The surface covered by this antibody Fv was mostly helical, with many lysines and glutamines around a few exposed nonpolar side chains. It belonged to a FIMAH domain-containing protein from Oceanobacillus. All structures and effects on binding described here were computed, not measured.

Target sequence: MIEEINRLAEAGEFANHGAARSLQAQLNPVVKFENQGNAKKVVQHVKKFNKKLHQQYDKDFISKEGYEKLYAYAAELLEIWK

Starting antibody: VH: EVQLVESGGGLVQPGGSLRLSCAASGYTFTDYEINWVRQAPGKGLEWVGWIDPYDGDTTYAADFKRRFTFSLDTSKSTAYLQMNSLRAEDTAVYYCAKKNEYISDDGDYLDVWGQGTLVTVSS VL: DIQLTQSPSSLSASVGDRVTITCSASQDVDAYLNWYQQKPGKAPKVLIYFADLLQSGVPSRFSGSGSGTDFTLTISSLQPEDFATYYCQQTFDDPLTFGQGTKVEIK

Computed backbone of the complex, before any changes:
Amino acid sequence: MIEEINRLAEAGEFANHGAARSLQAQLNPVVKFENQGNAKKVVQHVKKFNKKLHQQYDKDFISKEGYEKLYAYAAELLEIWK
Amino acid sequence: EVQLVESGGGLVQPGGSLRLSCAASGYTFTDYEINWVRQAPGKGLEWVGWIDPYDGDTTYAADFKRRFTFSLDTSKSTAYLQMNSLRAEDTAVYYCAKKNEYISDDGDYLDVWGQGTLVTVSS
Amino acid sequence: DIQLTQSPSSLSASVGDRVTITCSASQDVDAYLNWYQQKPGKAPKVLIYFADLLQSGVPSRFSGSGSGTDFTLTISSLQPEDFATYYCQQTFDDPLTFGQGTKVEIK
Repeated sequence: MIEEINRLAEAGEFANHGAARSLQAQLNPVVKFENQGNAKKVVQHVKKFNKKLHQQYDKDFISKEGYEKLYAYAAELLEIWK
Repeated sequence: EVQLVESGGGLVQPGGSLRLSCAASGYTFTDYEINWVRQAPGKGLEWVGWIDPYDGDTTYAADFKRRFTFSLDTSKSTAYLQMNSLRAEDTAVYYCAKKNEYISDDGDYLDVWGQGTLVTVSS
Repeated sequence: DIQLTQSPSSLSASVGDRVTITCSASQDVDAYLNWYQQKPGKAPKVLIYFADLLQSGVPSRFSGSGSGTDFTLTISSLQPEDFATYYCQQTFDDPLTFGQGTKVEIK
């Protein structure tokens, strides 16, 4: 997902670099708890990622296309780790 | 000007209840989580939990989950902390604090705090 | 839960001194470590967030460093207005936790 955020930023789907980096930083807890196999914490932190993603979309820092792609990836993670 | 103002503190007997208010102004209330942090006299800071005015979601530190309840009145841009079954160890200054604007490369921190309201639990 | 331990618990220093405060986390918190300043009778105020980013309006004599489990707040030249208690805070995982505080006093 971090690489997908980079691709979306290069494609101009973010208003600025800070918005993209802010979302990438929120993935650090997700990755660490994935590596530990802690499903509860993975789901918790993916939900935190989704809240930040929704706020960026509501404030026009990410395009609709960027929002929908990242939301779909997050939904897949939630399904895997449910 | 972003401001948070707590109120509702006072003296209460053990086992009693008290509701604190956190009135927000100068920003869009529904955009940012409100955190509650307390500080017993002469002691450090202790996180109580947060409420998200966007969707009403809450998280409580384990010690408070059964006795404390967060709520909102979005029409007044106000968060509430309902405290029940109060004990002497709940004596503290209670702060509300707004989560930062994190759209850029920011971390996650509490950028605006209220002045605090004192709750004293004593016989 | 992630425990934060500050060192020292208190210190005395003179105006102009370099002051260093450390914060050790019981678990890896990446860069999700903040520093707050609190003066007597006042609410805390954020100085440093995300380990090393300076909040707007905070003097440049304050700096933060570290990642993972070991973090440092540095005041390069202590000023009279810097007498306060300093707290680290992690926001990597719930419950959010604070260090026990470091009181900085004038010598």

Numbering runs sequentially along each chain, not by an antibody scheme. Antibody residues are marked heavy or light, and unmarked residues are the target's. Each step mutated the working design, meaning the best so far.

Step 1 changed light aspartate 30 to glutamate, light phenylalanine 92 to tyrosine and light aspartate 94 to tryptophan. The aspartates had formed salt bridges with Lys32 and Lys48 respectively, and the phenylalanine had rested on Pro29, Lys32 and Phe33. The prediction was a worse binder, and it was set aside. The glutamate turned to Asn28, the tyrosine left Phe33, and the tryptophan lay across Gln44, His45 and Lys48. Lost charge pairing may have outweighed the new contacts.

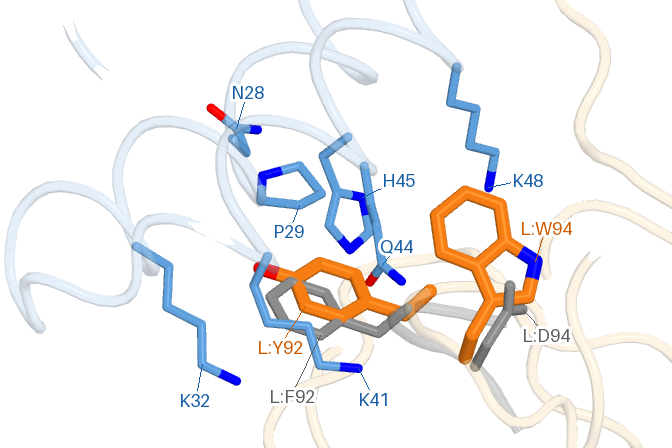
Light phenylalanine 92 to tyrosine and aspartate 94 to tryptophan near Pro29 and Lys48, with old side chains gray, new ones orange and target residues blue. The close-ups each come from a single predicted structure, whose polar contacts are dashed; a bond that most other predictions lack is treated as absent in the text.

Step 2 changed heavy serine 104 to proline, where the serine had only grazed Ser22. Predicted binding held steady, so the serine stayed. Proline settled against Ala19 and Phe61, but heavy Ile103 came off Phe61, suggesting an even trade.

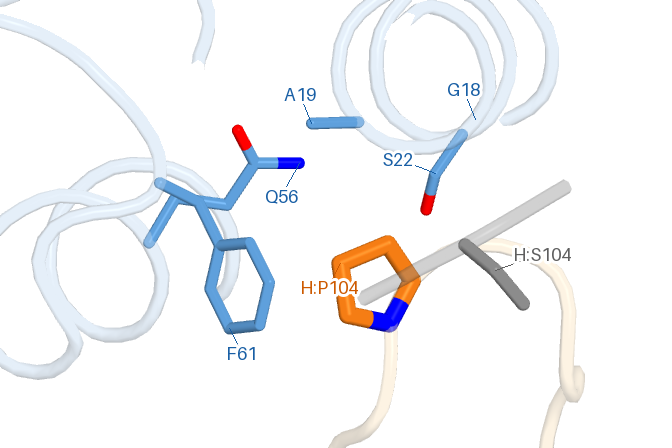
Heavy serine 104 to proline, beside Ala19, Ser22 and Phe61.

Step 3 changed light aspartate 94 to serine, replacing a partner of Lys48. After this mutation, the modelled affinity was lower. Serine merely brushed Lys41. Although heavy Asp108 took up Lys48, that apparently did not make up for the missing acid in CDR-L3.

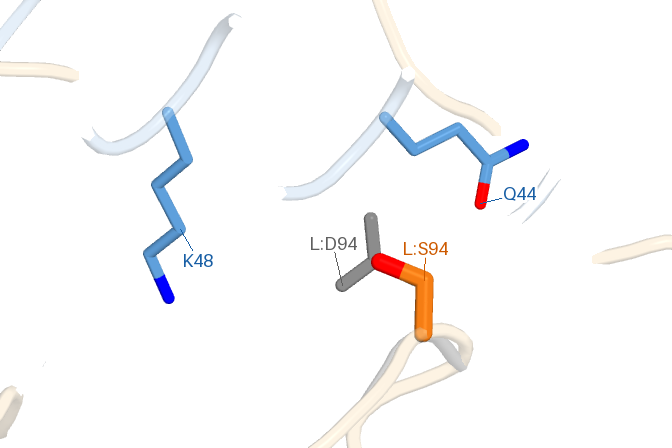
Light aspartate 94 to serine, near Gln44 and Lys48.

Step 4 combined heavy tyrosine 32 to leucine, light tyrosine 32 to methionine and light aspartate 94 to leucine. The heavy tyrosine had lacked a lasting contact, the light tyrosine had hydrogen-bonded to the backbone of Ala25 and Gln26, and the aspartate had held Lys48. The computed interaction lost strength against the working design. Heavy Leu32 scarcely reached Gln55, light Met32 lay on Ala25 and Pro29, and light Leu94 met Gln44. Exchanging polar bonds for nonpolar contact was the likely cost.

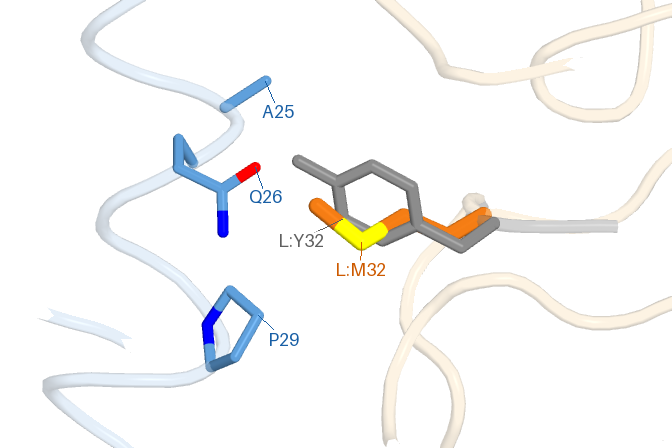
Light tyrosine 32 to methionine, beside Ala25, Gln26 and Pro29.

Step 5 changed heavy aspartate 31 to serine, where the acid had paired with Lys59. For this variant, binding was predicted to persist unchanged, and the aspartate was retained. Serine hardly reached Lys59, so that salt bridge seemed dispensable, as exposed ones often are.

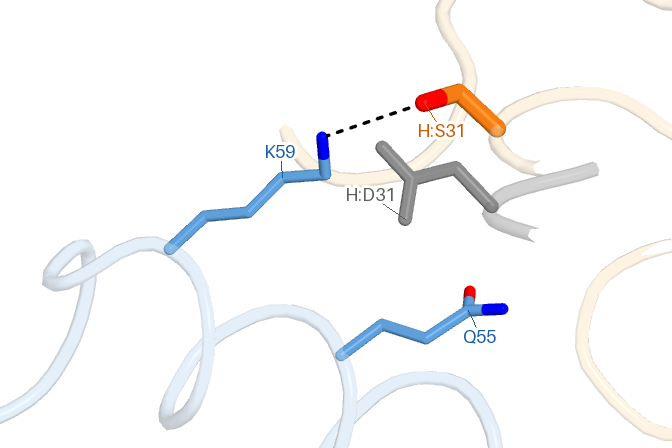
Heavy aspartate 31 to serine, near Gln55 and Lys59.

Step 6 changed heavy aspartate 57 to asparagine. This CDR-H2 acid had shared Lys51 with heavy Asp52 and heavy Asp55. The result was expected to be a far worse binder. Asparagine made no stable contact with the target. Because it has nearly the shape of aspartate, the loss pointed to the charge.

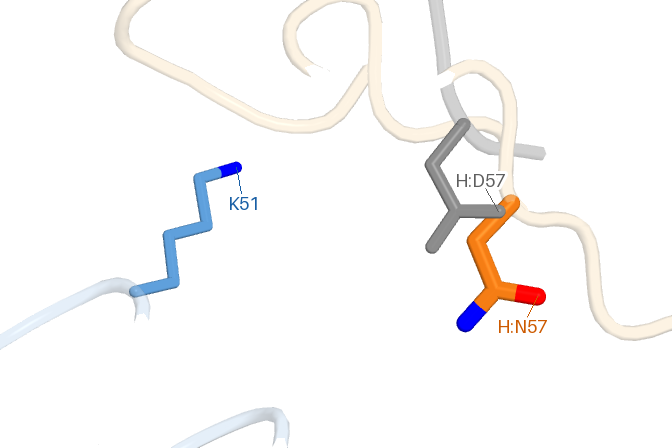
Heavy aspartate 57 to asparagine, near Lys51.

Step 7 changed heavy tyrosine 102 to phenylalanine. This CDR-H3 ring had lain against Lys52 and Gln55, hydrogen-bonding to the latter. Predicted binding improved, and the variant became the working design. The new ring lay along Gln55, Gln56 and Lys59, while the backbone kept its hydrogen bond to Ser22 and added one to Lys52. Without the hydroxyl, the ring was perhaps freer to settle on the carbon stems of these polar side chains.

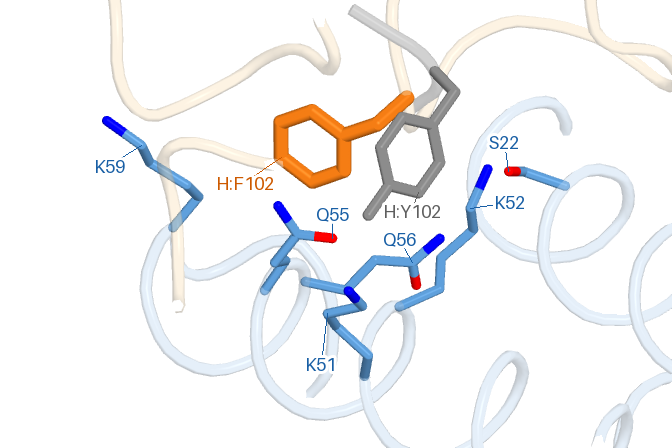
Heavy tyrosine 102 to phenylalanine, among Lys52, Gln55, Gln56 and Lys59.

Step 8 combined heavy aspartate 55 to threonine, heavy phenylalanine 102 to leucine and light tyrosine 32 to isoleucine. The acid had held Lys51, the phenylalanine the patch around Gln56, and the tyrosine Ala25 and Asn28. After these mutations, the computed affinity was far lower. Neither new heavy residue engaged the target, the isoleucine only skimmed Ala25, and heavy Asp57 also released Lys51. Lost charge and smaller side chains could both have contributed.

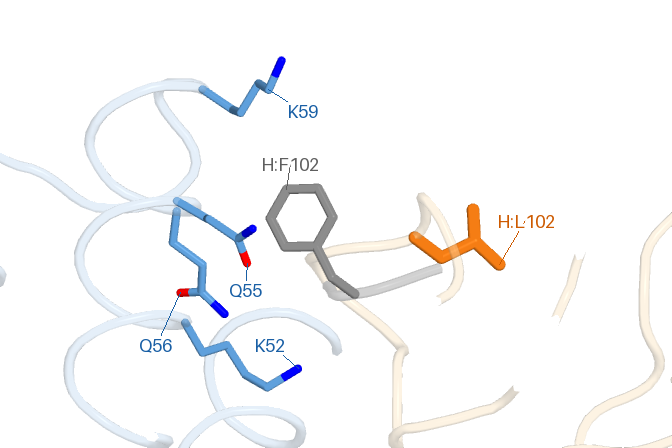
Heavy phenylalanine 102 to leucine, near Gln55, Gln56 and Lys59.

Step 9 changed heavy tyrosine 54 to lysine, heavy aspartate 55 to threonine and heavy serine 104 to glutamine. The tyrosine had touched Lys51, Gln55 and Asp58, the aspartate had paired with Lys51, and the serine had been free. The modelled interaction lost much of its strength. Glutamine reached Asn16, Ala19 and Phe61, but the other new residues largely left the target. Removing an acid and adding a base near Lys51 was probably unfavorable.

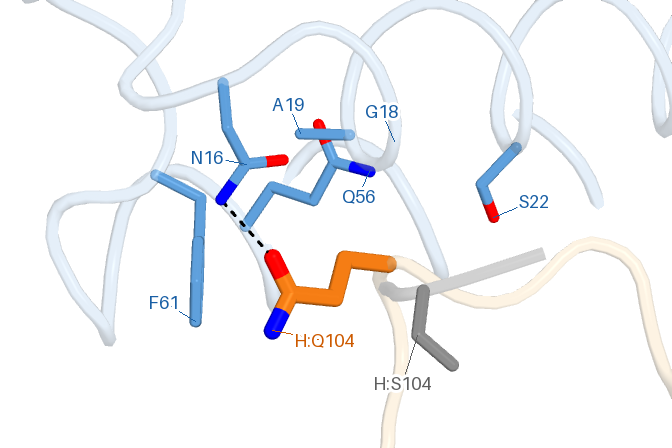
Heavy serine 104 to glutamine, beside Asn16, Ala19 and Phe61.

Step 10 changed light phenylalanine 92 to tyrosine alone, at the patch formed by Pro29, Lys32 and Phe33. For this variant, binding was predicted to deteriorate sharply. The ring again left Phe33, and heavy Tyr54 no longer rested on Lys51 and Gln55. The hydroxyl may have suited this largely nonpolar patch poorly and shifted the wider interface.

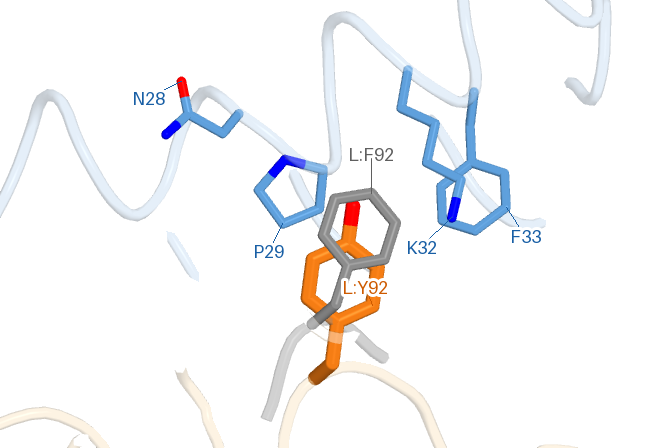
Light phenylalanine 92 to tyrosine, beside Pro29, Lys32 and Phe33.

Step 11 combined heavy lysine 99 to leucine, heavy phenylalanine 102 to isoleucine and light phenylalanine 92 to tyrosine. The lysine had sat near the like-charged Lys52, and the rings had covered the patches around Gln56 and Pro29. The prediction was a much poorer binder. The antibody docked differently, with the leucine off the target, the isoleucine on Lys51 and the tyrosine's backbone bonded to Lys41. Any relief of repulsion was presumably outweighed by altering both rings.

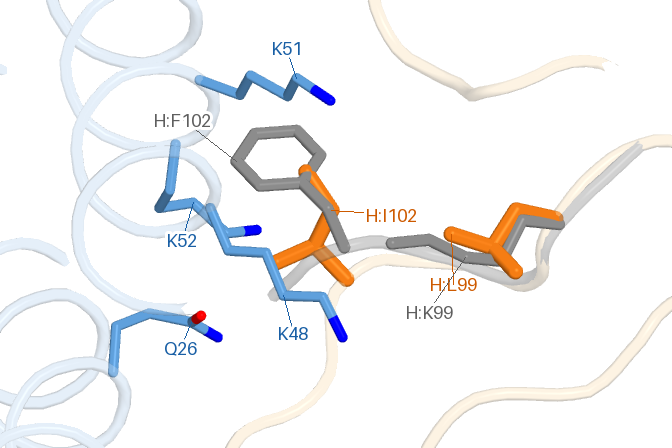
Heavy phenylalanine 102 to isoleucine and lysine 99 to leucine near Lys51 and Lys52, with the old binder laid onto the new pose.

Step 12 changed light aspartate 94 to glutamate, again opposite Lys48. The computed verdict on binding was no change, and aspartate remained. Glutamate preserved the salt bridge and made a backbone hydrogen bond to Lys41. Set beside the uncharged replacements, this suggested that charge mattered more here than length.

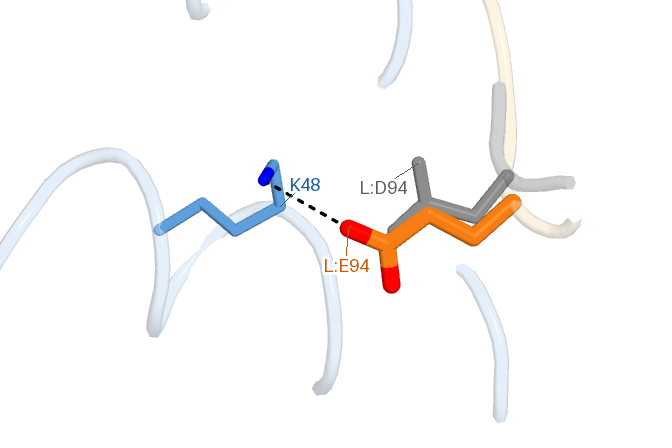
Light aspartate 94 to glutamate, near Lys48.

Step 13 changed heavy aspartate 52 to glutamate, within the acidic group around Lys51. Afterward, the predicted affinity was lower. Glutamate made only glancing contact with Lys51, and heavy Tyr54 moved off that lysine and bonded to His54. This site seemed to need the shorter acid's geometry as well as its charge.

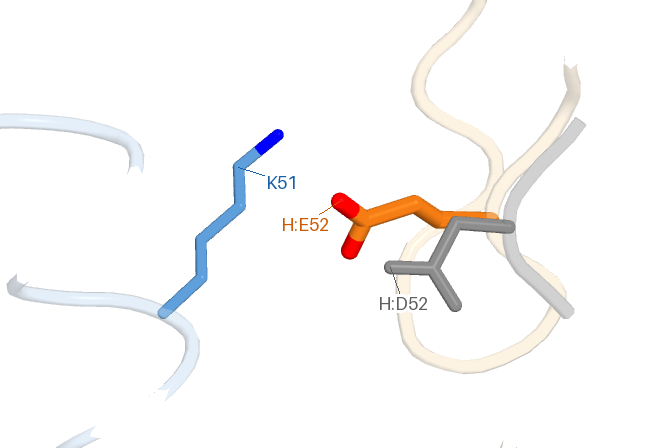
Heavy aspartate 52 to glutamate, near Lys51.

Step 14 combined heavy aspartate 31 to glutamine, heavy aspartate 106 to tyrosine and light aspartate 93 to threonine. The first had paired with Lys59, the second had no regular partner, and the third had paired with Lys41 while touching Phe33 and His45. The modelled interaction weakened relative to the working design. Glutamine rested on Lys59 and tyrosine stayed free. Threonine kept the same neighbors but offered Lys41 only a hydrogen bond, a plausible cause that was never tested alone.

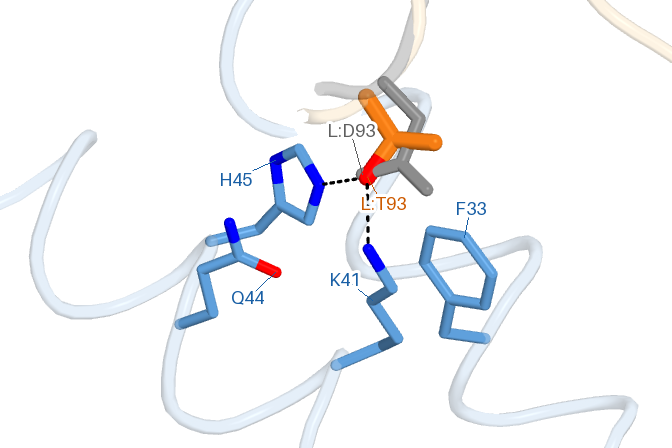
Light aspartate 93 to threonine, among Phe33, Lys41 and His45.

Step 15 changed heavy tyrosine 54 to phenylalanine, heavy isoleucine 103 to leucine and light aspartate 30 to serine. The tyrosine had contacted Lys51, Gln55 and Asp58, the isoleucine Phe61, and the aspartate Lys32. For this variant, binding was expected to deteriorate. Leucine spread across Gln55, Gln56, Lys59 and Phe61, but phenylalanine only grazed Asp58, and serine Asn28. The losses apparently exceeded what the leucine added.

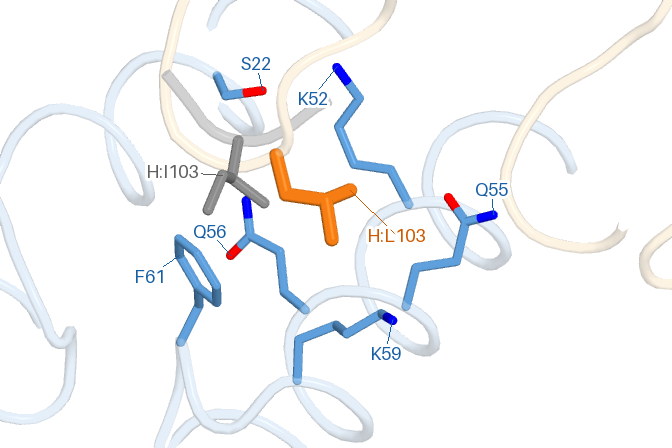
Heavy isoleucine 103 to leucine, among Gln55, Gln56, Lys59 and Phe61.

Step 16 changed light aspartate 93 to tyrosine, where the acid had sat among Phe33, Lys41 and His45. The variant was modelled as a far worse binder. The antibody took another pose, with the tyrosine just reaching Asn38 and Lys40. A bulky neutral ring probably could neither fit the site nor replace its salt bridge.

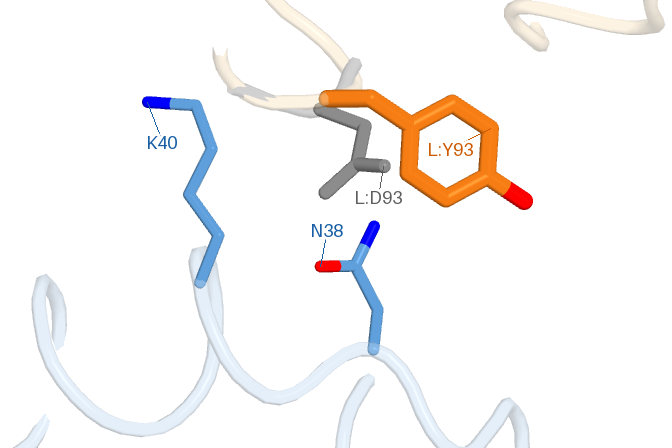
Light aspartate 93 to tyrosine near Asn38 and Lys40, with the old binder laid onto the new pose.

Step 17 combined heavy aspartate 106 to leucine, light aspartate 30 to threonine and light tyrosine 32 to serine. The heavy aspartate had been unengaged, the light one had paired with Lys32, and the tyrosine had bonded to Ala25 and Asn28. Predicted binding improved, and all three mutations entered the working design. Leucine lay against Arg21 and threonine against Asn28, while serine stood clear. Heavy Ser104 now met Ala19 and Phe61, and the backbone of heavy Asp105 bonded to Ser22, although CDR-H2 lost some packing. CDR-H3 may have seated more closely, but no single mutation could be credited.

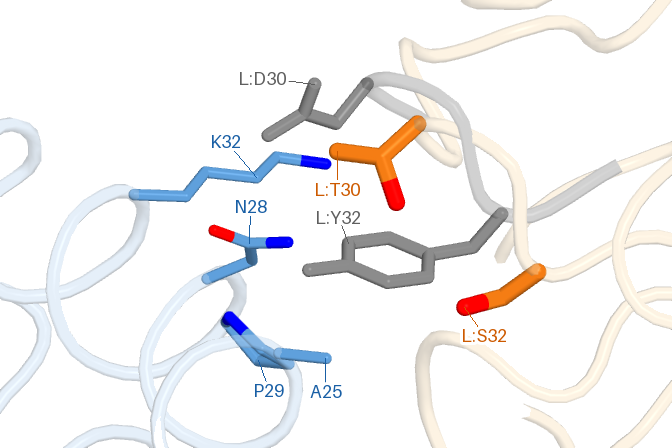
Light tyrosine 32 to serine and aspartate 30 to threonine, near Ala25, Asn28 and Lys32.

Step 18 changed heavy glutamate 101 to aspartate, heavy serine 104 to methionine and light phenylalanine 92 to aspartate. The glutamate had paired with Lys52, the serine had touched Ala19 and Phe61, and the ring had covered Asn28, Pro29 and Lys32. After these mutations, the computed affinity was lower. Heavy Asp101 lost Lys52, methionine met Asn16 and Phe61, and light Asp92 paired with Lys32. That new salt bridge probably could not repay the lost reach and ring packing.

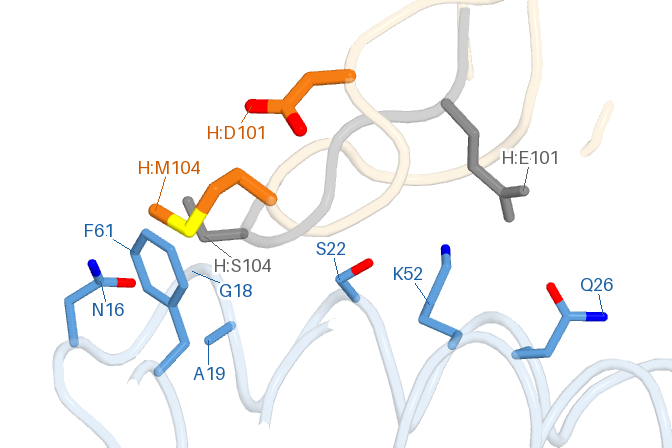
Heavy serine 104 to methionine and glutamate 101 to aspartate, near Asn16, Lys52 and Phe61.

The best design came from step 17 and was predicted to bind far better than the start, with a confidently modelled interface. It carried heavy Phe102, heavy Leu106, light Thr30 and light Ser32.

Final antibody: VH: EVQLVESGGGLVQPGGSLRLSCAASGYTFTDYEINWVRQAPGKGLEWVGWIDPYDGDTTYAADFKRRFTFSLDTSKSTAYLQMNSLRAEDTAVYYCAKKNEFISDLGDYLDVWGQGTLVTVSS VL: DIQLTQSPSSLSASVGDRVTITCSASQDVTASLNWYQQKPGKAPKVLIYFADLLQSGVPSRFSGSGSGTDFTLTISSLQPEDFATYYCQQTFDDPLTFGQGTKVEIK

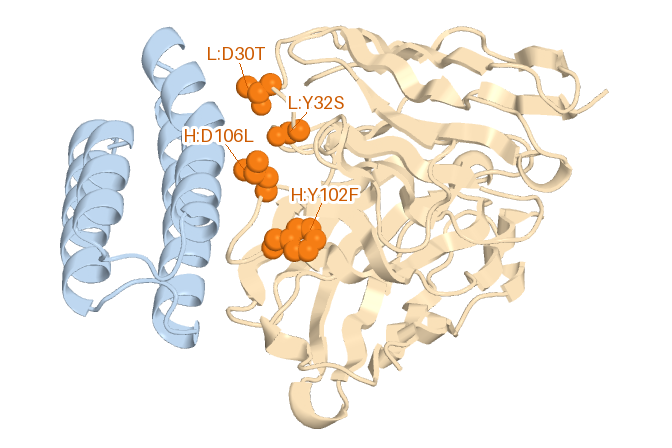
The final complex, with the target pale blue, the binder pale orange and the mutated side chains as orange spheres.

The predictions favored acids facing particular target lysines: aspartates at heavy 52, 55 and 57 around Lys51, aspartate at light 93 for Lys41, either acid at light 94 for Lys48 and, less certainly, glutamate at heavy 101 for Lys52. They favored phenylalanine at heavy 102 and at light 92, the latter over Pro29. Leucine at heavy 106 against Arg21 was favored as a set with small polar residues at light 30 and 32, while the salt bridges to Lys59 and Lys32 appeared expendable. The changes to avoid were neutralizing or lengthening the acids around Lys51, removing the charge at light 93 or 94, and giving either phenylalanine a hydroxyl.